Designing a minibinder for a bacterial DUF4304 domain-containing protein

The target is a DUF4304 domain-containing protein from bacteria.

Target sequence: MVASPAKLMNKAIKAELIPALSAAGFAGKHPRFQRFSGGRIHFLSINQNKMGTAFFLEFGHHPRGEKLTAWGEVVPEEKLMLEHVLFTERARLQARKNGYNSMEEDWFSFGAFGPDLAEYSALASSVAGMLPQIEDWFAHQTEGPNVSLNGP

Starting binder: MMSKKEFKEKLEELIKKAEEEDLDEEEFAELISEVADELKKEGKINEEMMSFIYDAVFYEDDIVRQLD

Folding the sequences together gives this model.
Amino acid sequence: MVASPAKLMNKAIKAELIPALSAAGFAGKHPRFQRFSGGRIHFLSINQNKMGTAFFLEFGHHPRGEKLTAWGEVVPEEKLMLEHVLFTERARLQARKNGYNSMEEDWFSFGAFGPDLAEYSALASSVAGMLPQIEDWFAHQTEGPNVSLNGP
Amino acid sequence: MMSKKEFKEKLEELIKKAEEEDLDEEEFAELISEVADELKKEGKINEEMMSFIYDAVFYEDDIVRQLD
Repeated sequence: MVASPAKLMNKAIKAELIPALSAAGFAGKHPRFQRFSGGRIHFLSINQNKMGTAFFLEFGHHPRGEKLTAWGEVVPEEKLMLEHVLFTERARLQARKNGYNSMEEDWFSFGAFGPDLAEYSALASSVAGMLPQIEDWFAHQTEGPNVSLNGP
Repeated sequence: MMSKKEFKEKLEELIKKAEEEDLDEEEFAELISEVADELKKEGKINEEMMSFIYDAVFYEDDIVRQLD
């Protein structure tokens, strides 16, 4: 019995994509990563659909320090996560540029791949090769060919 | 604007509905968008709360915990 597409994709992500994130200074545990840069925290998550057939990357940044919530509660810096960045201020990396209403076919799809790790590794390497677009977004808020804002 | 308790209960209701109807992520996102738009139009949520609702699709456990 061969491993599922989700297991093969996760193996490829761990082998090809996560090392590239680490080289860029991100720390954490799949699927959530963070780094500190320029007085800000950069958050990144690898979001896979429930079916285990596609994924995209979501990322955003927040000033260092604490956050005051809509109800007046204080979240200390060490508990901040991507979700504390407003949804409309986050961006995502996908195979086709689209926002929150993107469909699974816009994401990095692997459900139709065969049982050989090679296709999954190629996809993970391709995504790692798009990391400069994420860096451009963090630096300049630039939307690249694969990077768009979440909101309308 | 909804209280934190009212908001948490509404979010839990949406999550439960998605589970009961076995919605996939696209179907759940559609439901979330409709509810969030309606609540925003009625003045019951602000942008941050709207953001929490959108996050239910991929971050539901974390979002619910933040509302404890």

All structures and binding outcomes described here are computed predictions, not measurements.

1. The first mutant puts tyrosine in place of binder Lys4 and asparagine in place of both Tyr59 and Gln66. Lys4 touches target Trp71 and pairs with Glu73, Tyr59 lies against target Arg32, Ser45 and Glu83 and hydrogen-bonds to Asn47 and Glu58, and Gln66 hydrogen-bonds to target His84. These mutations likely disfavor complex formation. The binder shifts, with Asn59 bonding to target Glu58 and Arg92. The lost ring packing, salt bridge and His84 bond may all contribute, and the starting sequence remains the working design.

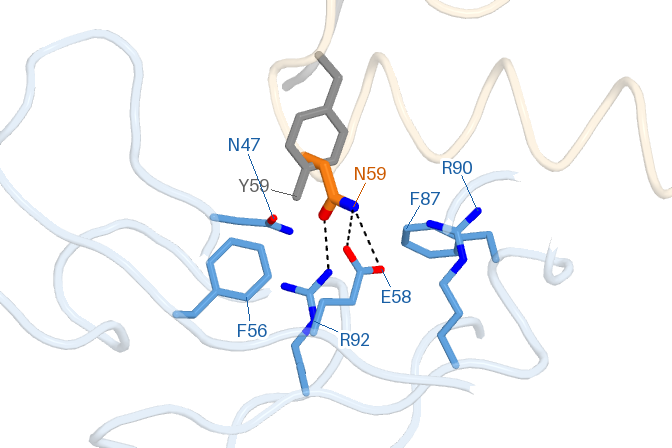
Asparagine in place of Tyr59 near target Asn47, Glu58 and Arg92, with the old binder laid onto the new pose, the old side chain gray, the new one orange and target residues blue. Each close-up shows one of several predicted models, with close polar atoms joined by dashes; the description keeps to bonds found in a majority of the models.

2. Next, alanine stands in place of binder Glu47, phenylalanine in place of Tyr59 and lysine in place of Leu67. Glu47 touches target Leu86, Tyr59 bonds to target Asn47 and Glu58, and Leu67 rests on target Trp71. According to the prediction, the binder becomes much worse at holding the target. It shifts, Phe59 settles against target Phe56, Glu58, Phe87 and Ser102, and the new lysine finds no steady partner. The missing hydroxyl may have helped position the ring.

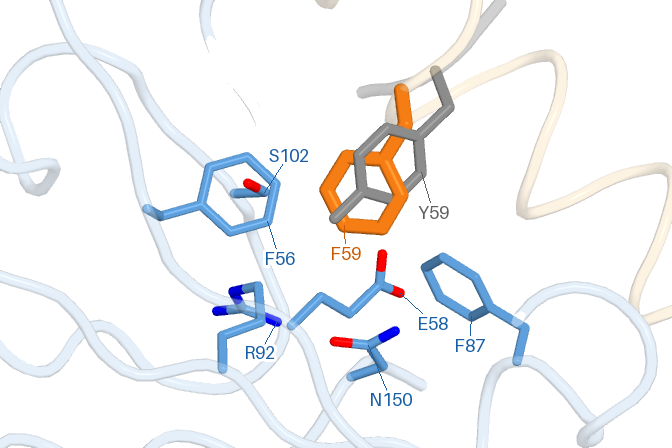
Phenylalanine in place of Tyr59 near target Phe56, Glu58 and Phe87, with the old binder laid onto the new pose.

3. This mutant has tyrosine in place of Ala18, aspartate in place of Glu26 and isoleucine in place of Gln66. Ala18 has no lasting contact, Glu26 touches target Met103 and bonds to the Glu104 backbone, and Gln66 bonds to target His84. It is probably a much stronger binder, and becomes the working design. Tyr18 reaches target Lys50, Asp26 stays on target Met103, and Ile66 lies across target Met81, Glu83 and His84. Added nonpolar packing plausibly outweighs the lost hydrogen bonds.

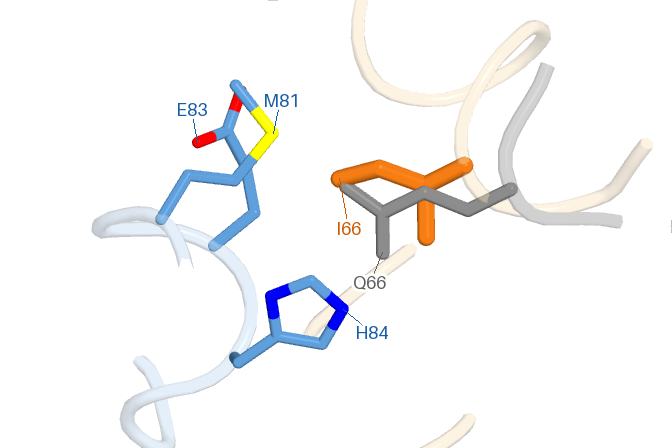
Isoleucine in place of Gln66 near target Met81, Glu83 and His84.

4. Alanine returns in place of binder Tyr18, which touches target Lys50, and glutamine in place of Ile66, which covers target Met81, Glu83 and His84. The pair likely disfavors complex formation strongly. Ala18 falls short of the target, and Gln66 keeps only target His84. Since Asp26 is still present, the previous gain appears to depend on Tyr18, Ile66 or both.

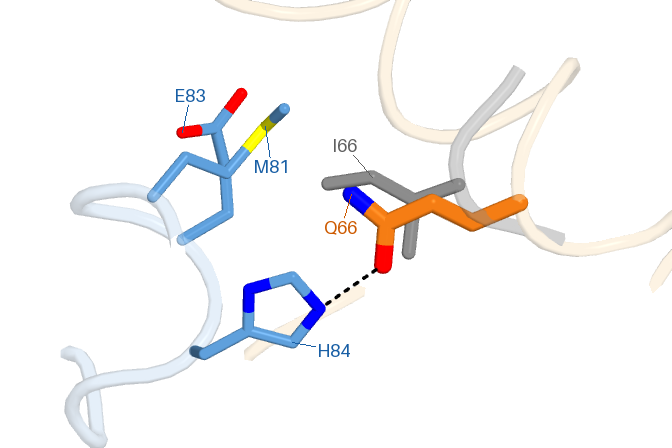
Glutamine in place of Ile66 near target Met81, Glu83 and His84.

5. The binder takes glycine in place of Lys4, asparagine in place of Asp26 and tryptophan in place of Ser51. Lys4 contacts target Trp71 and Glu73, Asp26 touches target Met103, and Ser51 sits against target Leu86, bonding to the Phe87 backbone. The prediction makes this mutant far worse at holding the target. No reliable bound arrangement emerges, so contacts cannot explain the result, although tryptophan may be too large for the serine's space.

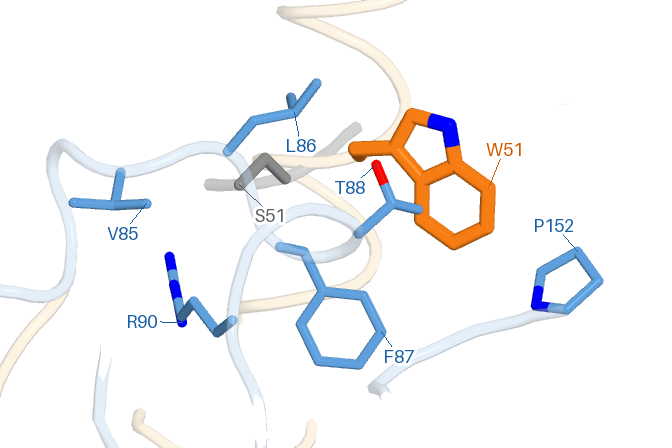
Tryptophan in place of Ser51 near target Leu86, Phe87 and Thr88.

6. Tyrosine goes in place of binder Glu25, asparagine in place of Phe52 and histidine in place of Asp55. Glu25 lies along target Asn49 and bonds to the Lys50 backbone, Phe52 touches target Trp71, and Asp55 forms a salt bridge with target Arg90. Carrying these mutations, the binder is probably far weaker than the working design. Its placement is uncertain, and loss of the salt bridge is only one possible cause.

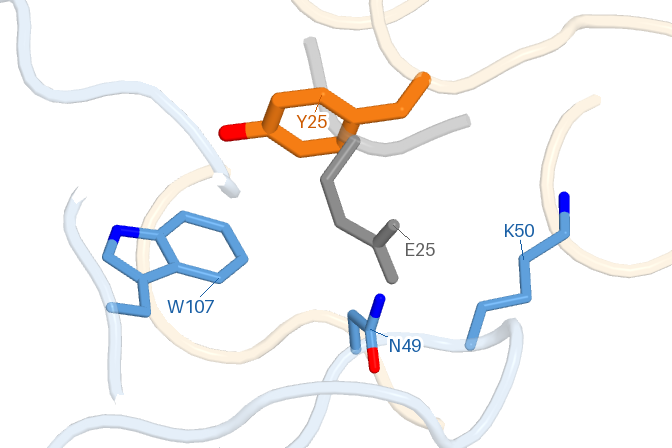
Tyrosine in place of Glu25 near target Asn49, Lys50 and Trp107, with the mutant laid onto the earlier pose.

7. Here the binder has glutamate in place of Asp26, which touches target Met103, and threonine in place of Phe58, which nestles against target Asn47, Phe56 and Trp107. The mutations likely disfavor complex formation. Glu26 keeps its packing, but Thr58 reaches only target Asn47, and binder Tyr18, Asp22 and Leu23 release target Lys50. A small polar side chain seems a poor match for this aromatic patch.

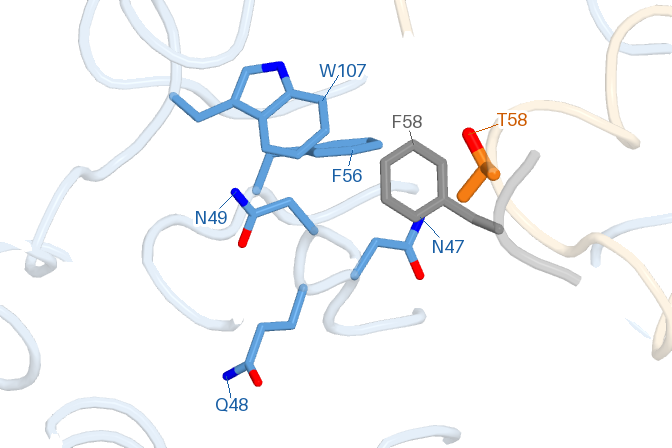
Threonine in place of Phe58 near target Asn47, Phe56 and Trp107.

8. Leucine stands in place of binder Glu25, the partner of target Asn49 and Lys50, and isoleucine in place of Phe58, the partner of target Asn47, Phe56 and Trp107. According to the prediction, this makes the binder worse at holding the target. Ile58 keeps the ring's neighbors, whereas Leu25 turns to target Glu104 and Trp107. The cost may lie in the lost contacts around target Lys50, or in a poorer fit without the flat ring.

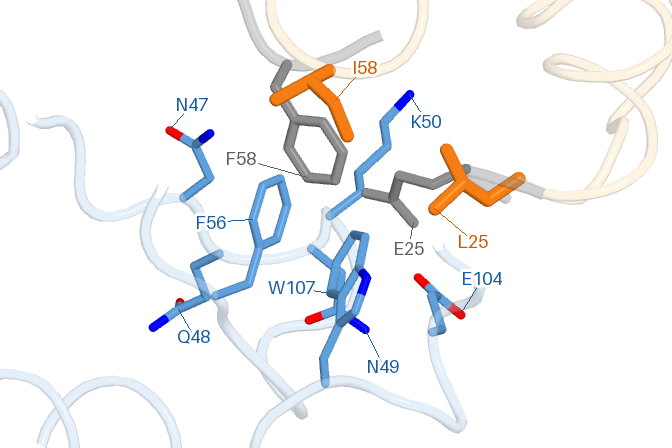
Isoleucine in place of Phe58 and leucine in place of Glu25 near target Lys50, Phe56, Glu104 and Trp107.

9. This mutant puts isoleucine in place of both Glu25 and Phe58, and methionine in place of Ile66. The old residues sit at target Lys50, the Phe56 aromatic patch and the Met81 patch, respectively. It is probably a weaker binder than the working design. Ile58 and Met66 retain their positions' partners, but Ile25 moves to target Glu104. A new salt bridge from binder Glu60 to target Lys50 apparently fails to compensate for the other changes.

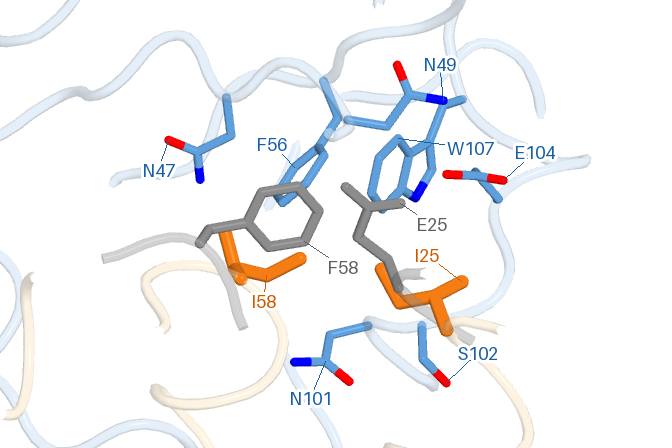
Isoleucine in place of both Phe58 and Glu25 near target Asn47, Phe56, Glu104 and Trp107.

10. Leucine goes in place of binder Phe7, which rests on target Trp71, and aspartate in place of Glu48, which touches target Thr69 and bonds to the Ala70 backbone. These mutations likely disfavor complex formation by a wide margin. Leu7 still meets the tryptophan, but Asp48 trades the backbone bond for a salt bridge with target Lys67, and several contacts at target Lys50 disappear. Glutamate's reach may matter more than its charge, although the change at position 7 could share the blame.

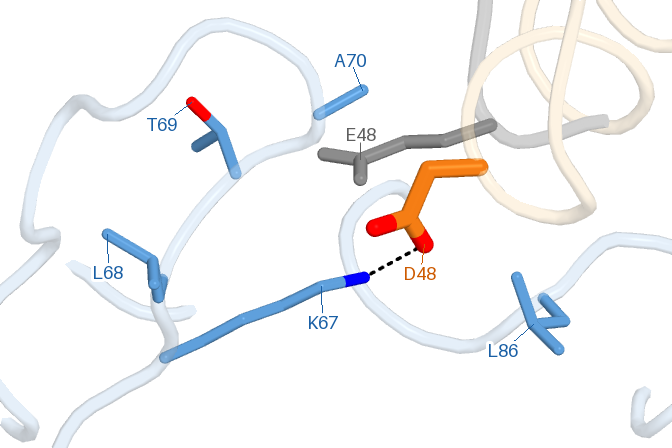
Aspartate in place of Glu48 near target Lys67, Thr69 and Ala70.

11. The binder receives isoleucine in place of Met2, tyrosine in place of Asn46 and tryptophan in place of Met49. The Met2 backbone bonds to target Trp71, Met49 leans on that same residue, and Asn46 grazes target Ala70. The predicted hold on the target is much worse. There is no dependable model of the complex to inspect, but the larger rings could crowd this target loop.

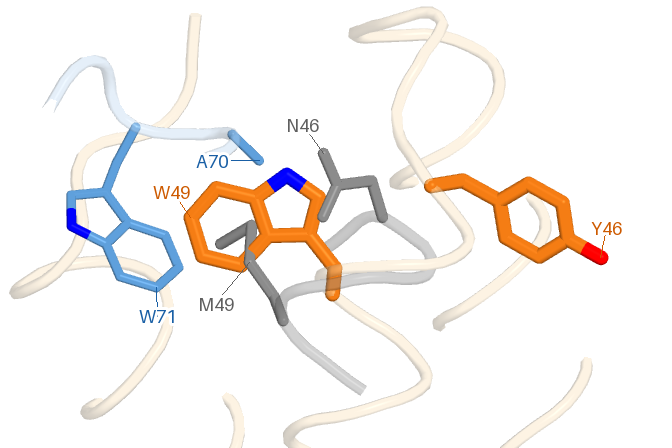
Tryptophan in place of Met49 and tyrosine in place of Asn46 near target Ala70 and Trp71.

12. Alanine stands in place of binder Met50, which has no steady target contact, and serine in place of Asp62, which pairs with target Arg32 but lies close to the like charge of Glu83. Carrying both, the binder is probably stronger, and it becomes the working design. Ser62 hydrogen-bonds to target Glu83, while Ala50 stays off the interface. Relief of repulsion plausibly repays the lost salt bridge, though an indirect effect of Ala50 cannot be excluded.

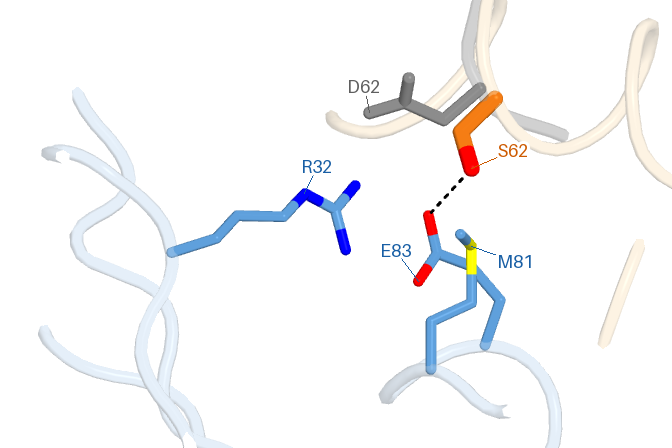
Serine in place of Asp62 near target Arg32, Met81 and Glu83.

13. Phenylalanine goes in place of binder Tyr18, which touches target Lys50, and alanine in place of Glu48, which contacts target Thr69, Ala70 and Leu86. The pair likely disfavors complex formation strongly. Phe18 loses steady contact, and Ala48 merely brushes target Leu86. As with aspartate at position 48, the bond to the target's Ala70 backbone is gone, which suggests that it matters.

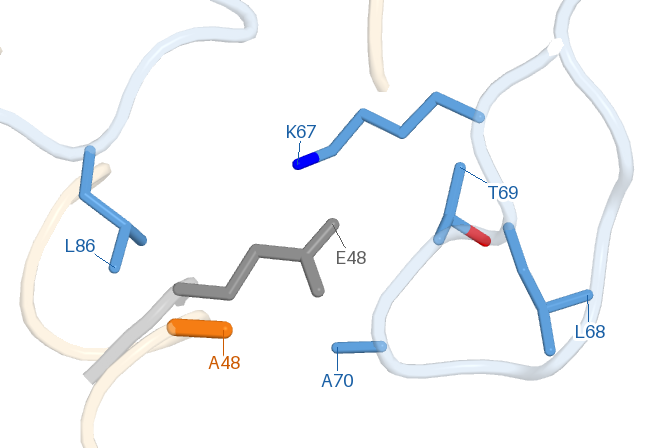
Alanine in place of Glu48 near target Thr69, Ala70 and Leu86.

14. This mutant has alanine in place of Tyr18, glutamate in place of Asp26 and tyrosine in place of Phe52. Tyr18 touches target Lys50, Asp26 contacts target Met103 and Glu104, and Phe52 now only skims target Trp71 and Glu83. According to the prediction, it holds the target about as well as the working design, which is kept. Ala18 loses contact, Glu26 preserves the aspartate's interactions, and Tyr52 presses on target Trp71. This hints that Ile66 supplies much of the third mutant's gain, unless the other mutations here offset the loss of Tyr18.

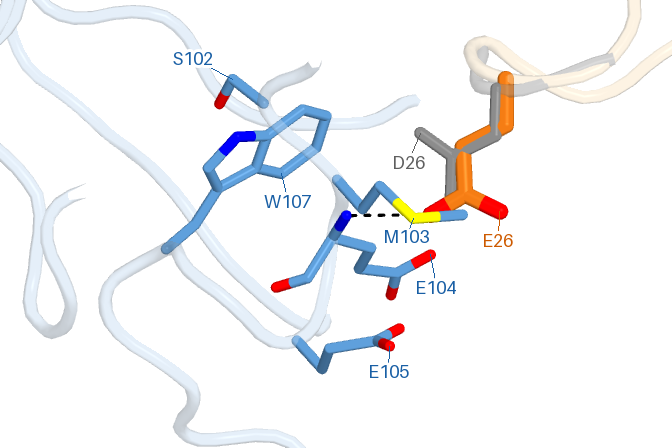
Glutamate in place of Asp26 near target Met103, Glu104 and Glu105.

15. The binder takes valine in place of Met1, threonine in place of Phe58 and isoleucine in place of Tyr59. Met1 grazes target Ala70, Phe58 occupies the aromatic patch, and Tyr59 bonds to target Asn47 and Glu58. The result is probably a far weaker binder than the working design. Thr58 misses target Trp107, and Ile59 touches only target Glu83. Removing both rings likely strips this helix of much of its packing, along with the tyrosine's hydrogen bonds.

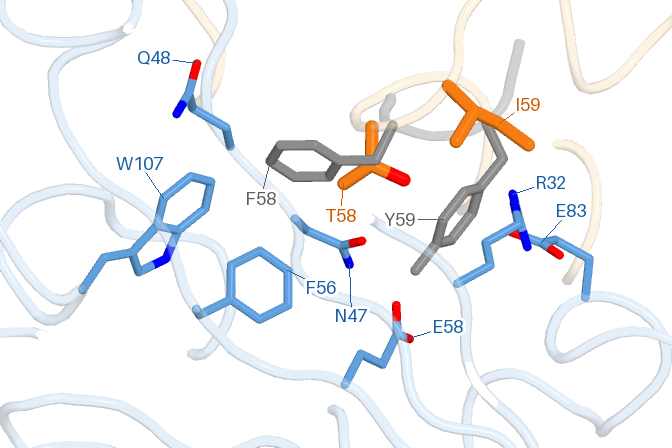
Isoleucine in place of Tyr59 and threonine in place of Phe58 near target Asn47, Phe56, Glu58, Glu83 and Trp107.

16. Isoleucine stands in place of binder Glu25, tyrosine in place of Phe52 and aspartate in place of Ser62. Glu25 bonds to the target's Lys50 backbone, Phe52 skims target Trp71, and Ser62 bonds to target Glu83. Together the mutations likely disfavor complex formation heavily. Ile25 turns to target Glu104 and Trp107, and Asp62 scarcely reaches target Arg32. Tyr52 meets target Trp71 as in mutant 14, where it is tolerated, so the lost hydrogen bonds are the likelier cause.

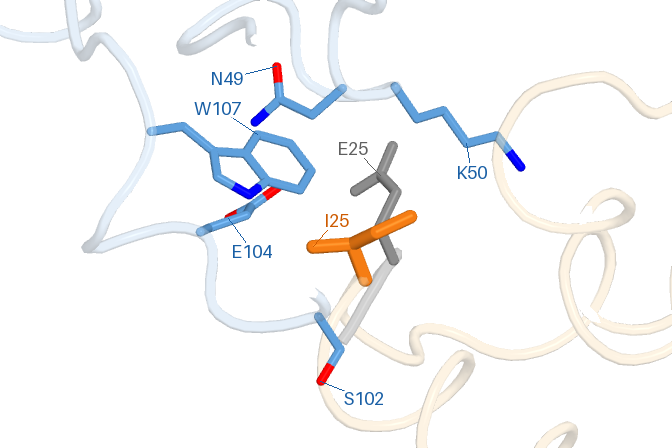
Isoleucine in place of Glu25 near target Lys50, Glu104 and Trp107.

17. Phenylalanine goes in place of binder Ser51, which bonds to the target's Phe87 backbone, and asparagine in place of Tyr59, which bonds to target Asn47 and Glu58. The prediction makes the binder much worse at holding the target. No trustworthy placement is found. Crowding at position 51 and an unfilled space at position 59 are both plausible reasons.

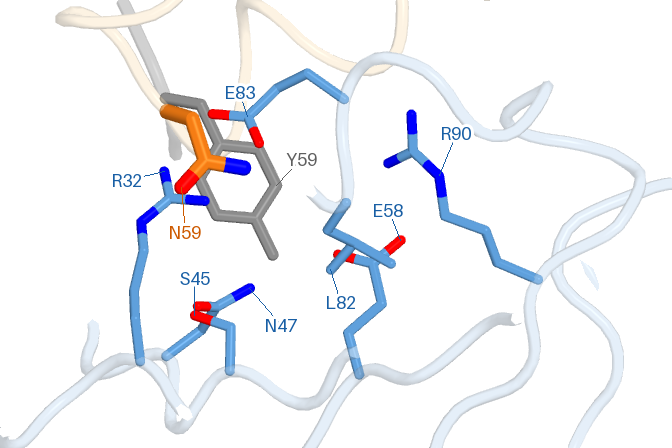
Asparagine in place of Tyr59 near target Arg32, Asn47 and Glu58, with the mutant laid onto the earlier pose.

18. This mutant has tryptophan in place of Glu25, tyrosine in place of Glu48 and valine in place of Tyr54. The glutamates bond to the target backbone at Lys50 and Ala70, respectively, and Tyr54 rests on target Phe87. It is probably a much weaker binder than the working design. Its binding mode is unresolved, but bulky rings seem unlikely to reproduce the glutamates' hydrogen bonds.

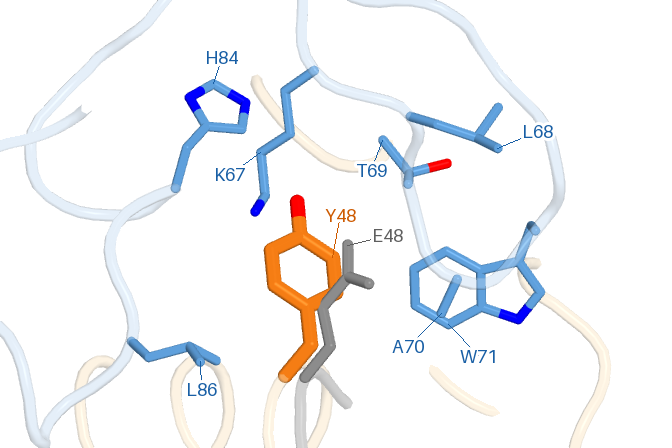
Tyrosine in place of Glu48 near target Thr69, Ala70 and Leu86.

19. The binder receives lysine in place of Asp26, glutamine in place of Glu48 and leucine in place of Ser51. The old residues bond to the target backbone at Glu104, Ala70 and Phe87, respectively. These mutations likely disfavor complex formation strongly. The modelled complex is too uncertain to show why, though every mutant that enlarges Ser51 shares this fate, always alongside other mutations.

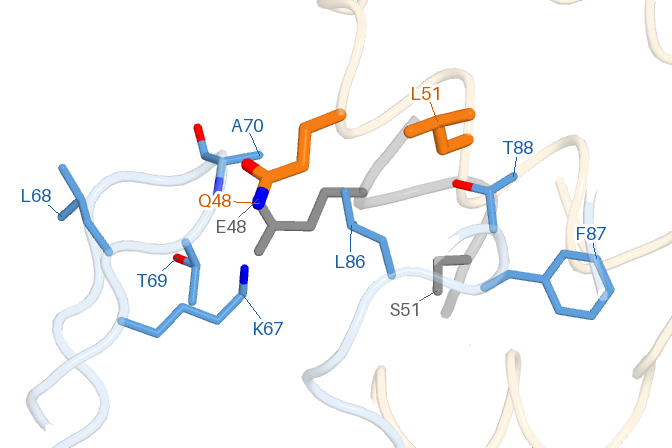
Glutamine in place of Glu48 and leucine in place of Ser51 near target Ala70, Leu86 and Phe87.

The best design overall is mutant 12, which differs from the start by Tyr18, Asp26, Ala50, Ser62 and Ile66. It is predicted to bind far better than the start, and its interface is modelled with confidence.

Final binder: MMSKKEFKEKLEELIKKYEEEDLDEDEFAELISEVADELKKEGKINEEMASFIYDAVFYEDSIVRILD

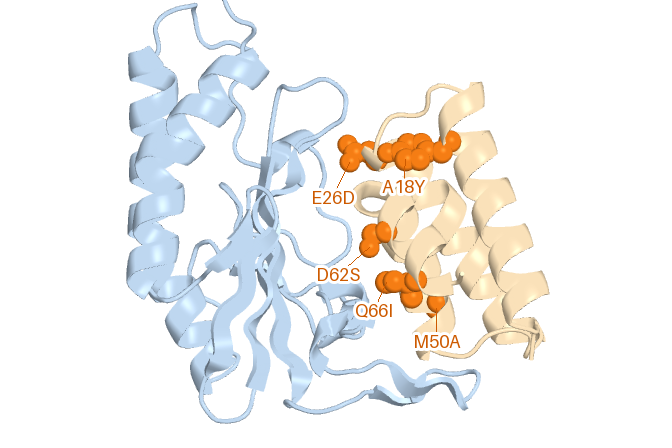
The whole final complex, with the target pale blue, the binder pale orange and the side chains that differ from the start as orange spheres.

The predictions favor an interface carried mainly by the binder's third helix. They prefer phenylalanine at 58, against target Phe56 and Trp107, and tyrosine at 59, bonding to target Asn47 and Glu58. Around target Glu83, they favor a small neutral hydrogen-bonding residue at 62 and a nonpolar one such as isoleucine at 66. The best design also keeps Tyr54 on target Phe87, Asp55 paired with target Arg90, and binder Lys4, Phe7, Met49 and Leu67 around target Trp71.

Hydrogen bonds to the target backbone also appear valuable, calling for glutamate at binder positions 25 and 48 and serine at 51. Position 26 seems to accept either acid, and Tyr18 may be dispensable. Because the mutations come in groups, these preferences are inferences, but the predictions argue against bulk at 51, shortening Glu48, hydrophobic residues at 25, an acid at 62 and removal of either ring at 58 or 59.